A binder at this site must cover nonpolar side chains while satisfying the charged groups beside them, across a surface of helices, strands and short loops. The target is the GGDEF domain of MucR, a bifunctional diguanylate cyclase/cyclic di-GMP phosphodiesterase from Pseudomonas aeruginosa.

Target sequence: RRFAVLFMDLDGFKAVNDAYGHHLGDLLLIEVAERIRANVRAQDTIARLGGDEFVLLIEAREPADAATLAEKLVKRISQPYQISRHEVRISASIGIALYPGDGQTRHELMINADAAMYHAKDQGRNGYCFFES

Starting antibody Fv: VH: QITLKESGPTLVKPTQTLTLTCSFSGFPSGAGVRRVGWIRQPPGKALEWLALIFSNDDTYHTTSLKTRLTISKDTSKNQVVLTMTNMDPVDTATYYCARILFTFDGDHYYFYIWGQGTTVTVSS VL: ELVLTQPPSVSAAPGQKVTISCSGSSSSFENRYVSWYQQLPGTAPKLLIYDNDERESGIPDRFSGSKSGTSATLGITGLQTGDEADYYCGTSDSSSGTSVFGGGTELTVL

Modelled complex:
């Protein structure tokens, strides 16, 4: 049975908190979470990890299934947010690890998806990368 | 492979402020610090969690030491810094930094890479 | 505040099996994941078990974890003299950022 782990980090979330305060940042995180939920299937798992990080567990018969979702999320998360009286923009960097090729344990998959996410940040943010060993 | 190393003074006097640095190596370029905690262990005693910093710079501290602890990071140097004010002989311990990983549900985490530890003695 | 209680020490002969318990002081522990750490003499702790029962990479399958209710257990079979160490259970709560360790268990292999 094949699935993918998508590890997501919001680009520039600290700057939003610095510019508008933590209350608006918290509202932004709620809106981001709702936007992610609206763009995944009912059977897909989404979890928020401390602060501005999210993880998704999705069924993926092939790598393209994960790439299609990651591309959609990158696009949808980058659309403007109306929070209170402010229009806020933020982007996401996503790392993808594929079971079983990129790890056979939860631990390995999380580490590798996390590494891929950092690679996406190095490539310019606002995008996604698959883990490459 | 990611490696963590603690550094700082091995001897401080009571009332002084201790500053410890956790340095990271073996990262791909730009990987940065991420999520790090500090744990200490007095000689012959149990592990005691002290503080944690998440990727977004949110910080958390053990309740009993909250007013004495500050944790921060310098991502340009791949370092995390712990400061502890008003040191006392009972704070004599080995201090570890450790990197955390979240569980899939995001509700929990664990310390999956530990530094070797640095021993700090607090004595007149 | 959650306290994790472990026996102070356990012992068994080489080749035998031992279990180390970790009991939580509050019902909140029932919904928590437990991790286990090994600390060999003079060394830093290292992760053995995460998510109650998942082994870290490189940990032999004679180490096992389980959790039921307010109690978690580390099992070690086929004991070796190199297993002499202190063992700690730990748990955390990401929303509050807090973490707690048990008091530790000294394993002696006789």
């Amino acid at each position: 049975r094949r699935f993918a782990v998508l590890f997501m980090d919001l680009d520039g979330f600290k700057a939003v908190n610095d510019a508008y305060g933590h209350h608006l940042g918290d509202l932004l995180l709620i809106e981001v979470a709702e936007r992610i939920r609206a763009n995944v299937r009912a059977q897909d798992t989404i979890a928020r990890l401390g602060g501005d990080e999210f993880v998704l567990l999705i069924e993926a018969r092939e790598p393209a299934d994960a790439a299609t979702l990651a591309e959609k999320l990158v696009k949808r998360i980058s659309q403007p947010y109306q929070i209170s009286r402010h229009e806020v923009r933020i982007s996401a960097s996503i790392g993808i690890a594929l079971y079983p090729g990129d790890g056979q344990t939860r631990h390995e998959l999380m580490i590798n998806a996390d590494a891929a996410m950092y690679h996406a940040k190095d490539q310019g943010r606002n995008g996604y990368c698959f883990f490459e060993s | 492979q990611i490696t963590l190393k603690e550094s700082g003074p091995t001897l401080v006097k009571p009332t002084q402020t201790l500053t410890l640095t956790c340095s990271f190596s073996g990262f791909p370029s730009g990987a940065g610090v991420r999520r790090v905690g500090w744990i200490r262990q007095p000689p012959g005693k149990a592990l005691e969690w002290l503080a944690l910093i998440f990727s977004n710079d949110d910080t958390y501290h053990t309740t009993s030491l909250k007013t004495r602890l500050t944790i921060s990071k310098d991502t340009s140097k791949n370092q995390v810094v712990l400061t502890m004010t008003n040191m006392d002989p009972v704070d004599t311990a080995t201090y570890y930094c450790a990197r955390i990983l979240f569980t899939f549900d995001g509700d929990h985490y664990y310390f999956y890479i530990w530094g070797q530890g640095t021993t700090v003695t607090v004595s007149s | 505040e959650l306290v994790l209680t472990q026996p102070p020490s356990v012992s068994a002969a080489p080749g035998q099996k031992v279990t180390i318990s970790c009991s939580g002081s509050s019902s909140s522990f029932e919904n928590r994941y437990v991790s286990w750490y090994q600390q060999l003499p003079g060394t830093a702790p290292k992760l053995l078990i995460y998510d109650n029962d998942e082994r870290e990479s490189g940990i032999p399958d004679r180490f096992s974890g389980s959790k039921s209710g307010t109690s978690a257990t580390l099992g070690i079979t086929g004991l070796q003299t190199g297993d002499e160490a202190d063992y700690y259970c730990g748990t955390s709560d990401s929303s509050s950022g807090t973490s707690v360790f048990g008091g530790g268990t000294e394993l002696t292999v006789l």

Every structure and binding outcome here comes from prediction, not measurement. Antibody residues carry H: (heavy) or L: (light) and are numbered sequentially along each chain; target residues have no prefix.

The first design is H:N56Y + H:Y110N. In CDR-H2, H:N56 rests against D52, while H:Y110 in CDR-H3 lies against H107 and hydrogen-bonds to it. The pair is predicted to strengthen binding slightly and becomes the current lead. H:Y56 reaches K14, H:N110 keeps the hydrogen bond, and H:R34 switches its salt bridge from D114 to D52. A ring at H:110 appears dispensable, though neither change is isolated.

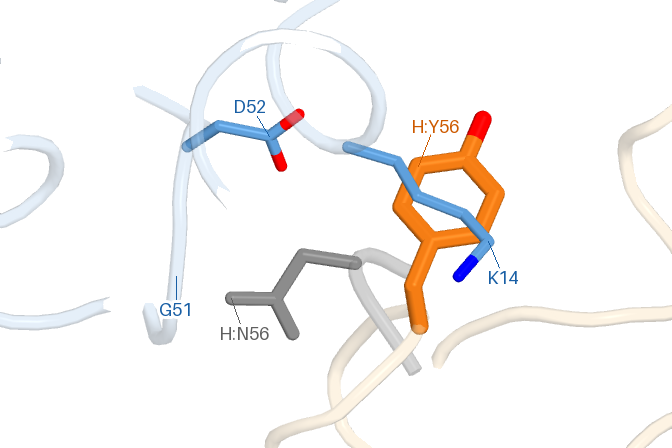
H:N56Y near K14, G51 and D52, with the old side chain gray, the new one orange and target residues blue. The close-ups each come from a single predicted structure, whose polar contacts are dashed; the text goes by what most predictions agree on, which may be fewer bonds.

H:F102Y + L:T98E adds a hydroxyl to a CDR-H3 ring touching L49 and a charge to a CDR-L3 position with no steady contact. This design is expected to be a far weaker binder. It cannot be placed reliably on the target, so no contacts explain the loss.

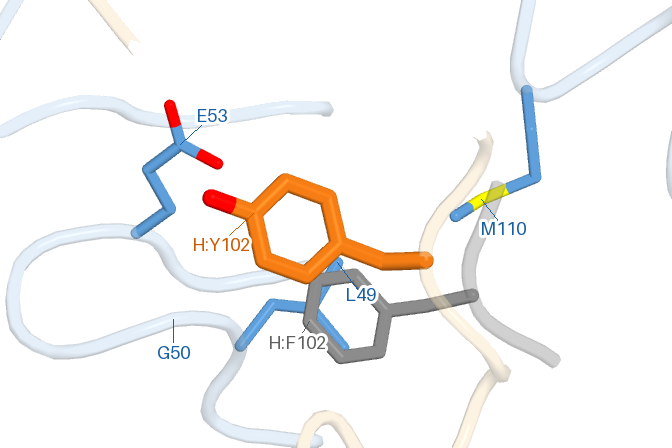
H:F102Y beside L49, G50, E53 and M110.

H:G32S + H:F54R + H:F102Y alters a glycine without lasting contacts and the rings lying against G50 and L49, respectively. The combination is expected to hurt. H:S32 stays unengaged, H:R54 only grazes the strand, and H:Y102 adds a hydrogen bond to the L49 backbone. Both designs with this tyrosine lose ground, hinting that burying its hydroxyl costs more than a bond repays.

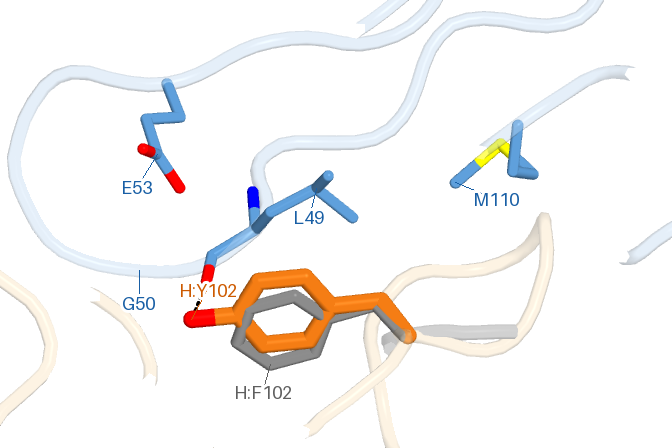
H:F102Y with target residues L49, G50, E53 and M110.

In H:F27I + L:E54Y, the original phenylalanine touches Y118 and the glutamate forms a salt bridge with R106. Binding is predicted to weaken. H:I27 still meets Y118, but L:Y54 finds no steady partner, making the lost charge pair a likely cause.

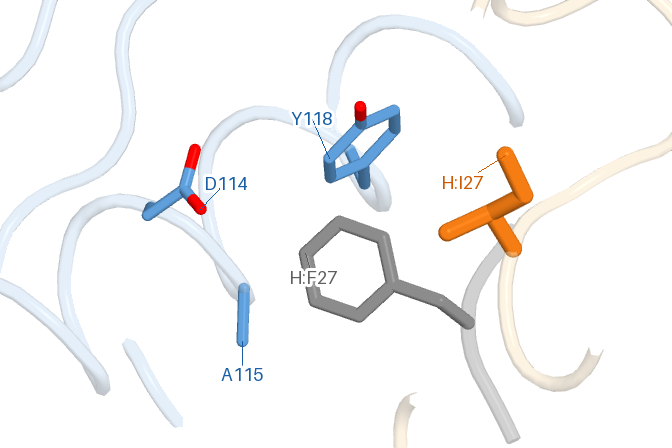
H:F27I near D114, A115 and Y118.

H:D105F + L:Y50L + L:S57Y replaces an aspartate skimming A47, a framework tyrosine that leans on H107 and bonds to its backbone, and a serine hydrogen-bonded to E108. The set is predicted to be severely damaging. No dependable complex emerges; removing the light chain's hydrogen bonds to this helix is one possible reason.

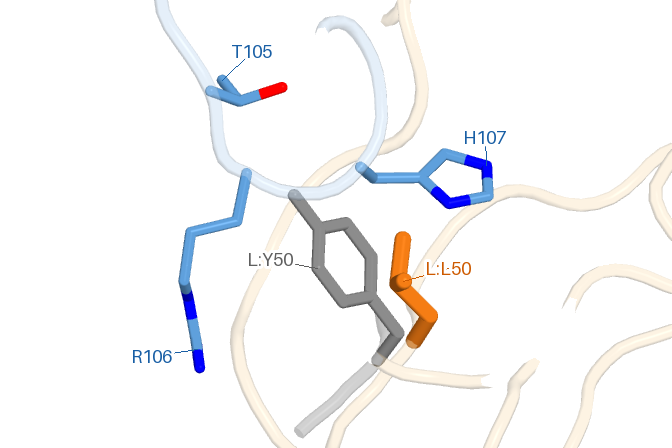
L:Y50L beside T105, R106 and H107.

H:F27I + H:L101Y changes the ring at Y118 and a CDR-H3 leucine nestled among H107, M110 and I111. Much weaker binding is expected, and the binding arrangement is uncertain. Since H:I27 retains its contact in an earlier design, suspicion falls on a tyrosine too bulky for this helical face.

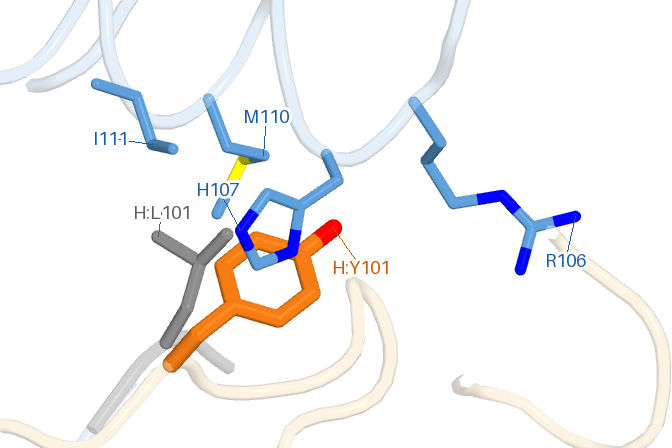
H:L101Y among R106, H107, M110 and I111.

H:L101M + H:T103Y replaces the same leucine and a threonine brushing L49 and M110. The pair is predicted to be tolerated, with essentially unchanged binding, and the current lead stays. H:M101 keeps the leucine's partners and reaches D114, while H:Y103 only skims L49 and R106. A flexible chain apparently fits at H:101 where a ring may not.

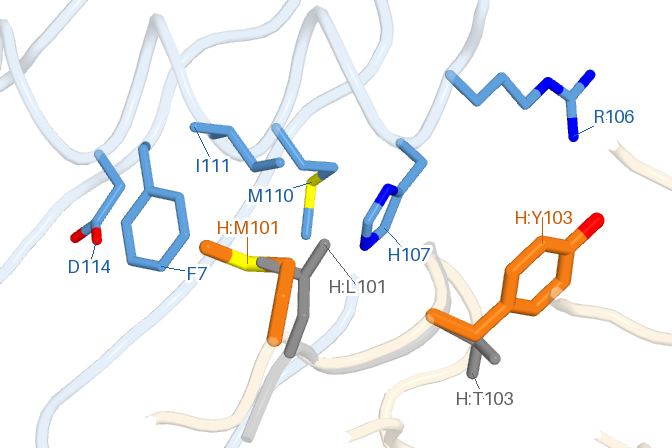
H:L101M + H:T103Y near R106, H107, M110, I111 and D114.

H:F104V + L:Y50D exchanges the ring contacting V5, R106 and M110, along with the tyrosine at H107. It is predicted to weaken binding sharply. With no reliable model of the complex, the cause is open: valine may be too short to span strand and helix, and L:Y50 is again missing.

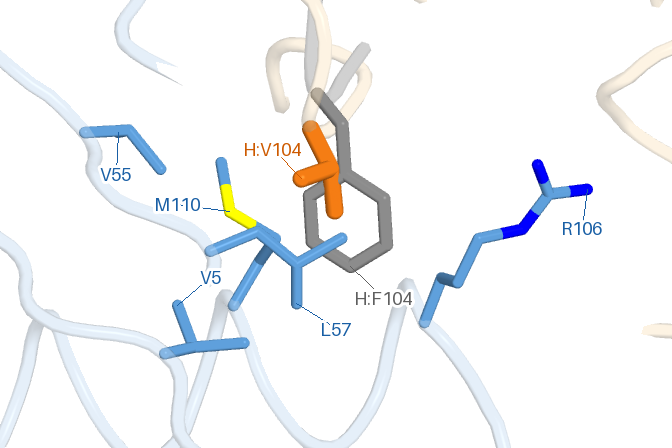
H:F104V among V5, V55, L57, R106 and M110.

H:R35H + H:F102I replaces a CDR-H1 arginine that touches F7 and forms salt bridges with E53 and D114, plus the ring on L49. A weaker binder is expected. The antibody shifts, with H:I102 still on L49 but H:H35 scarcely reaching E53. Histidine, shorter and mostly neutral, probably cannot serve both acids.

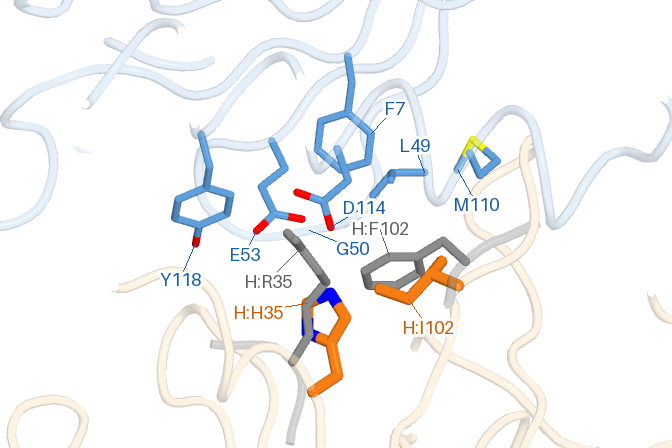
H:R35H + H:F102I near F7, L49, E53 and D114.

H:S29L + H:F54R + H:L101V changes a serine grazing Y118 and D122, the ring on G50, and the leucine against H107, M110 and I111. The combination is predicted to be advantageous and becomes the current lead. H:V101 preserves those helix contacts, H:L29 and H:R54 make only glancing ones, and H:R34 leaves D9 and D52 for D114. The contacts do not single out a cause.

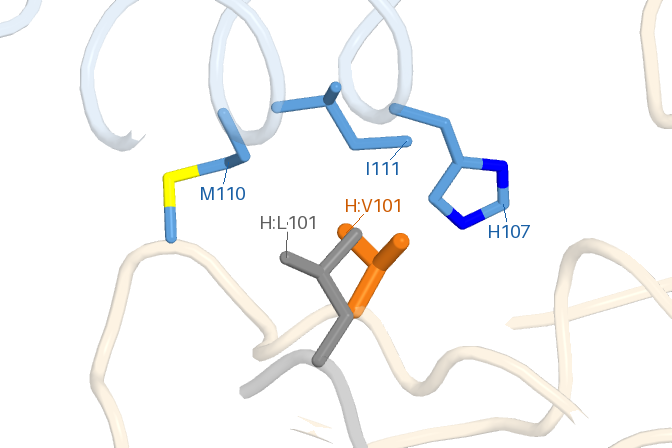
H:L101V beside H107, M110 and I111.

H:F104M + H:N110Y replaces the ring now touching V5, L57, R106 and M110, and the asparagine bonded to H107. Together they are expected to hurt. H:M104 retains only L57 and M110. H:Y110 bonds to and rests against H107 while H:V101 loses that residue, which may reflect crowding around the histidine.

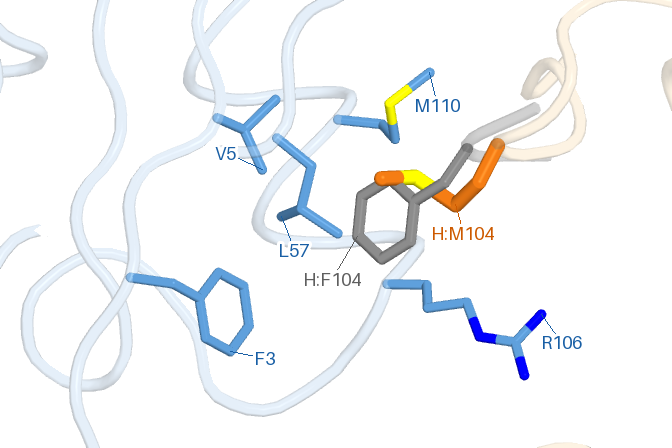
H:F104M among F3, V5, L57, R106 and M110.

H:F104M + H:D107T exchanges that same ring, along with a CDR-H3 aspartate lacking a steady partner. This design is expected to be a stronger binder and takes over as the current lead. H:M104 contacts L57, R106, L109 and M110, while hydrogen bonds form from L:Y50 to the R106 backbone and from L:S57 to E108. H:T107 remains unengaged, so any contribution is probably indirect. The methionine's fit seems to depend on the rest of the loop.

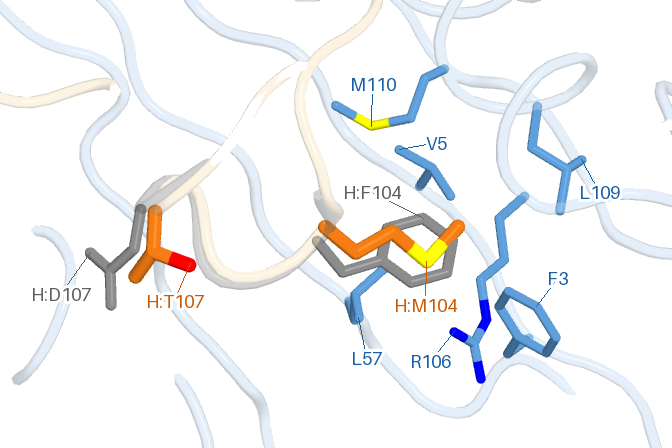
H:F104M + H:D107T with L57, R106, L109 and M110.

H:Y56N + H:Y112D reverts a tyrosine that no longer has a steady contact and replaces another lying against H107 and I111. Predicted binding strengthens, and both changes enter the current lead. The new side chains touch the target only lightly, but H:S55 gains a hydrogen bond to E53 and L:Y50 one to the H107 backbone. Smaller residues may let their neighbors settle better, despite a lost salt bridge between H:R99 and D114.

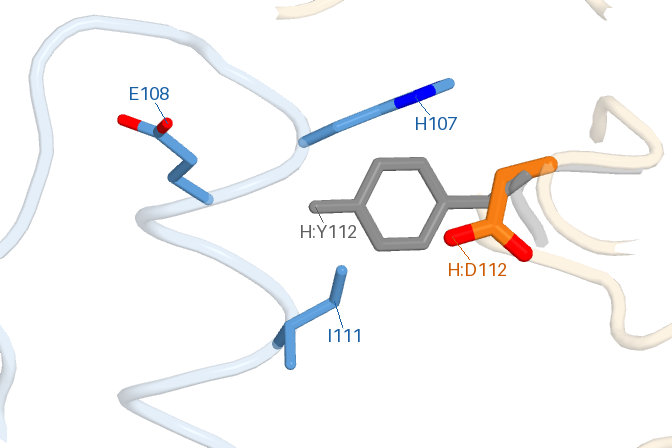
H:Y112D near H107, E108 and I111.

H:V101L + H:D112Y restores the starting residues where valine contacts H107 and I111 and aspartate just brushes them. The reversal is predicted to be damaging and is not kept. H:L101 adds M110 and H:Y112 rests on I111, while H:R99 loses I111. The larger side chains may compete for space along the helix.

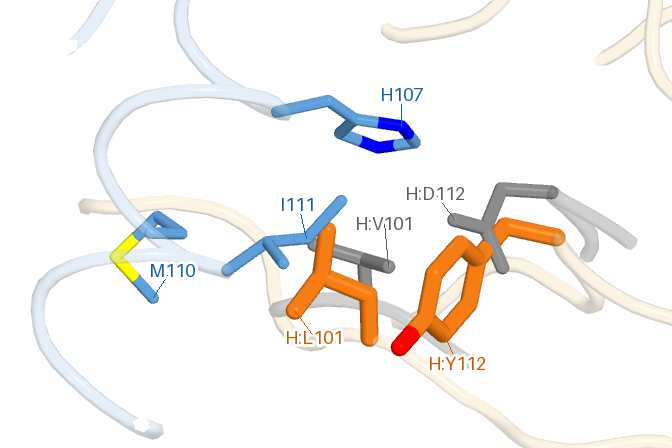
H:V101L + H:D112Y beside H107, M110 and I111.

The best design overall carries H:S29L + H:F54R + H:L101V + H:F104M + H:D107T + H:Y110N + H:Y112D, with the light chain unchanged. Its interface is modelled with confidence, and it is expected to bind far more strongly than the start.

Final sequence: VH: QITLKESGPTLVKPTQTLTLTCSFSGFPLGAGVRRVGWIRQPPGKALEWLALIRSNDDTYHTTSLKTRLTISKDTSKNQVVLTMTNMDPVDTATYYCARIVFTMDGTHYNFDIWGQGTTVTVSS VL: ELVLTQPPSVSAAPGQKVTISCSGSSSSFENRYVSWYQQLPGTAPKLLIYDNDERESGIPDRFSGSKSGTSATLGITGLQTGDEADYYCGTSDSSSGTSVFGGGTELTVL

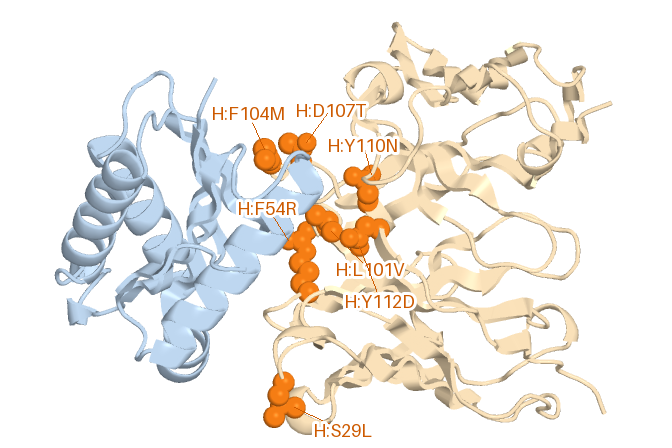
The final complex, with the target pale blue, the binder pale orange and side chains that differ from the start as orange spheres.

The predictions favor a nonpolar center flanked by matched charges. Arginines H:R34 and H:R35 meet E53 and D114, while acidic L:D51 and L:E54 meet R106. In the center, the favored arrangement has H:F102 on L49, a compact aliphatic residue at H:101 against H107 and I111, and a long hydrophobic side chain at H:104 reaching L57 and M110. Hydrogen bonds from L:Y50, L:E56, L:S57 and H:N110 secure R106 through E108, and H:S55 adds one to E53.

The predictions also favor small polar residues at H:110 and H:112. They argue against tyrosine at H:101 or H:102, valine at H:104, and replacing H:R35, L:Y50 or L:E54. Because every design combines changes, these preferences for individual positions remain inferences.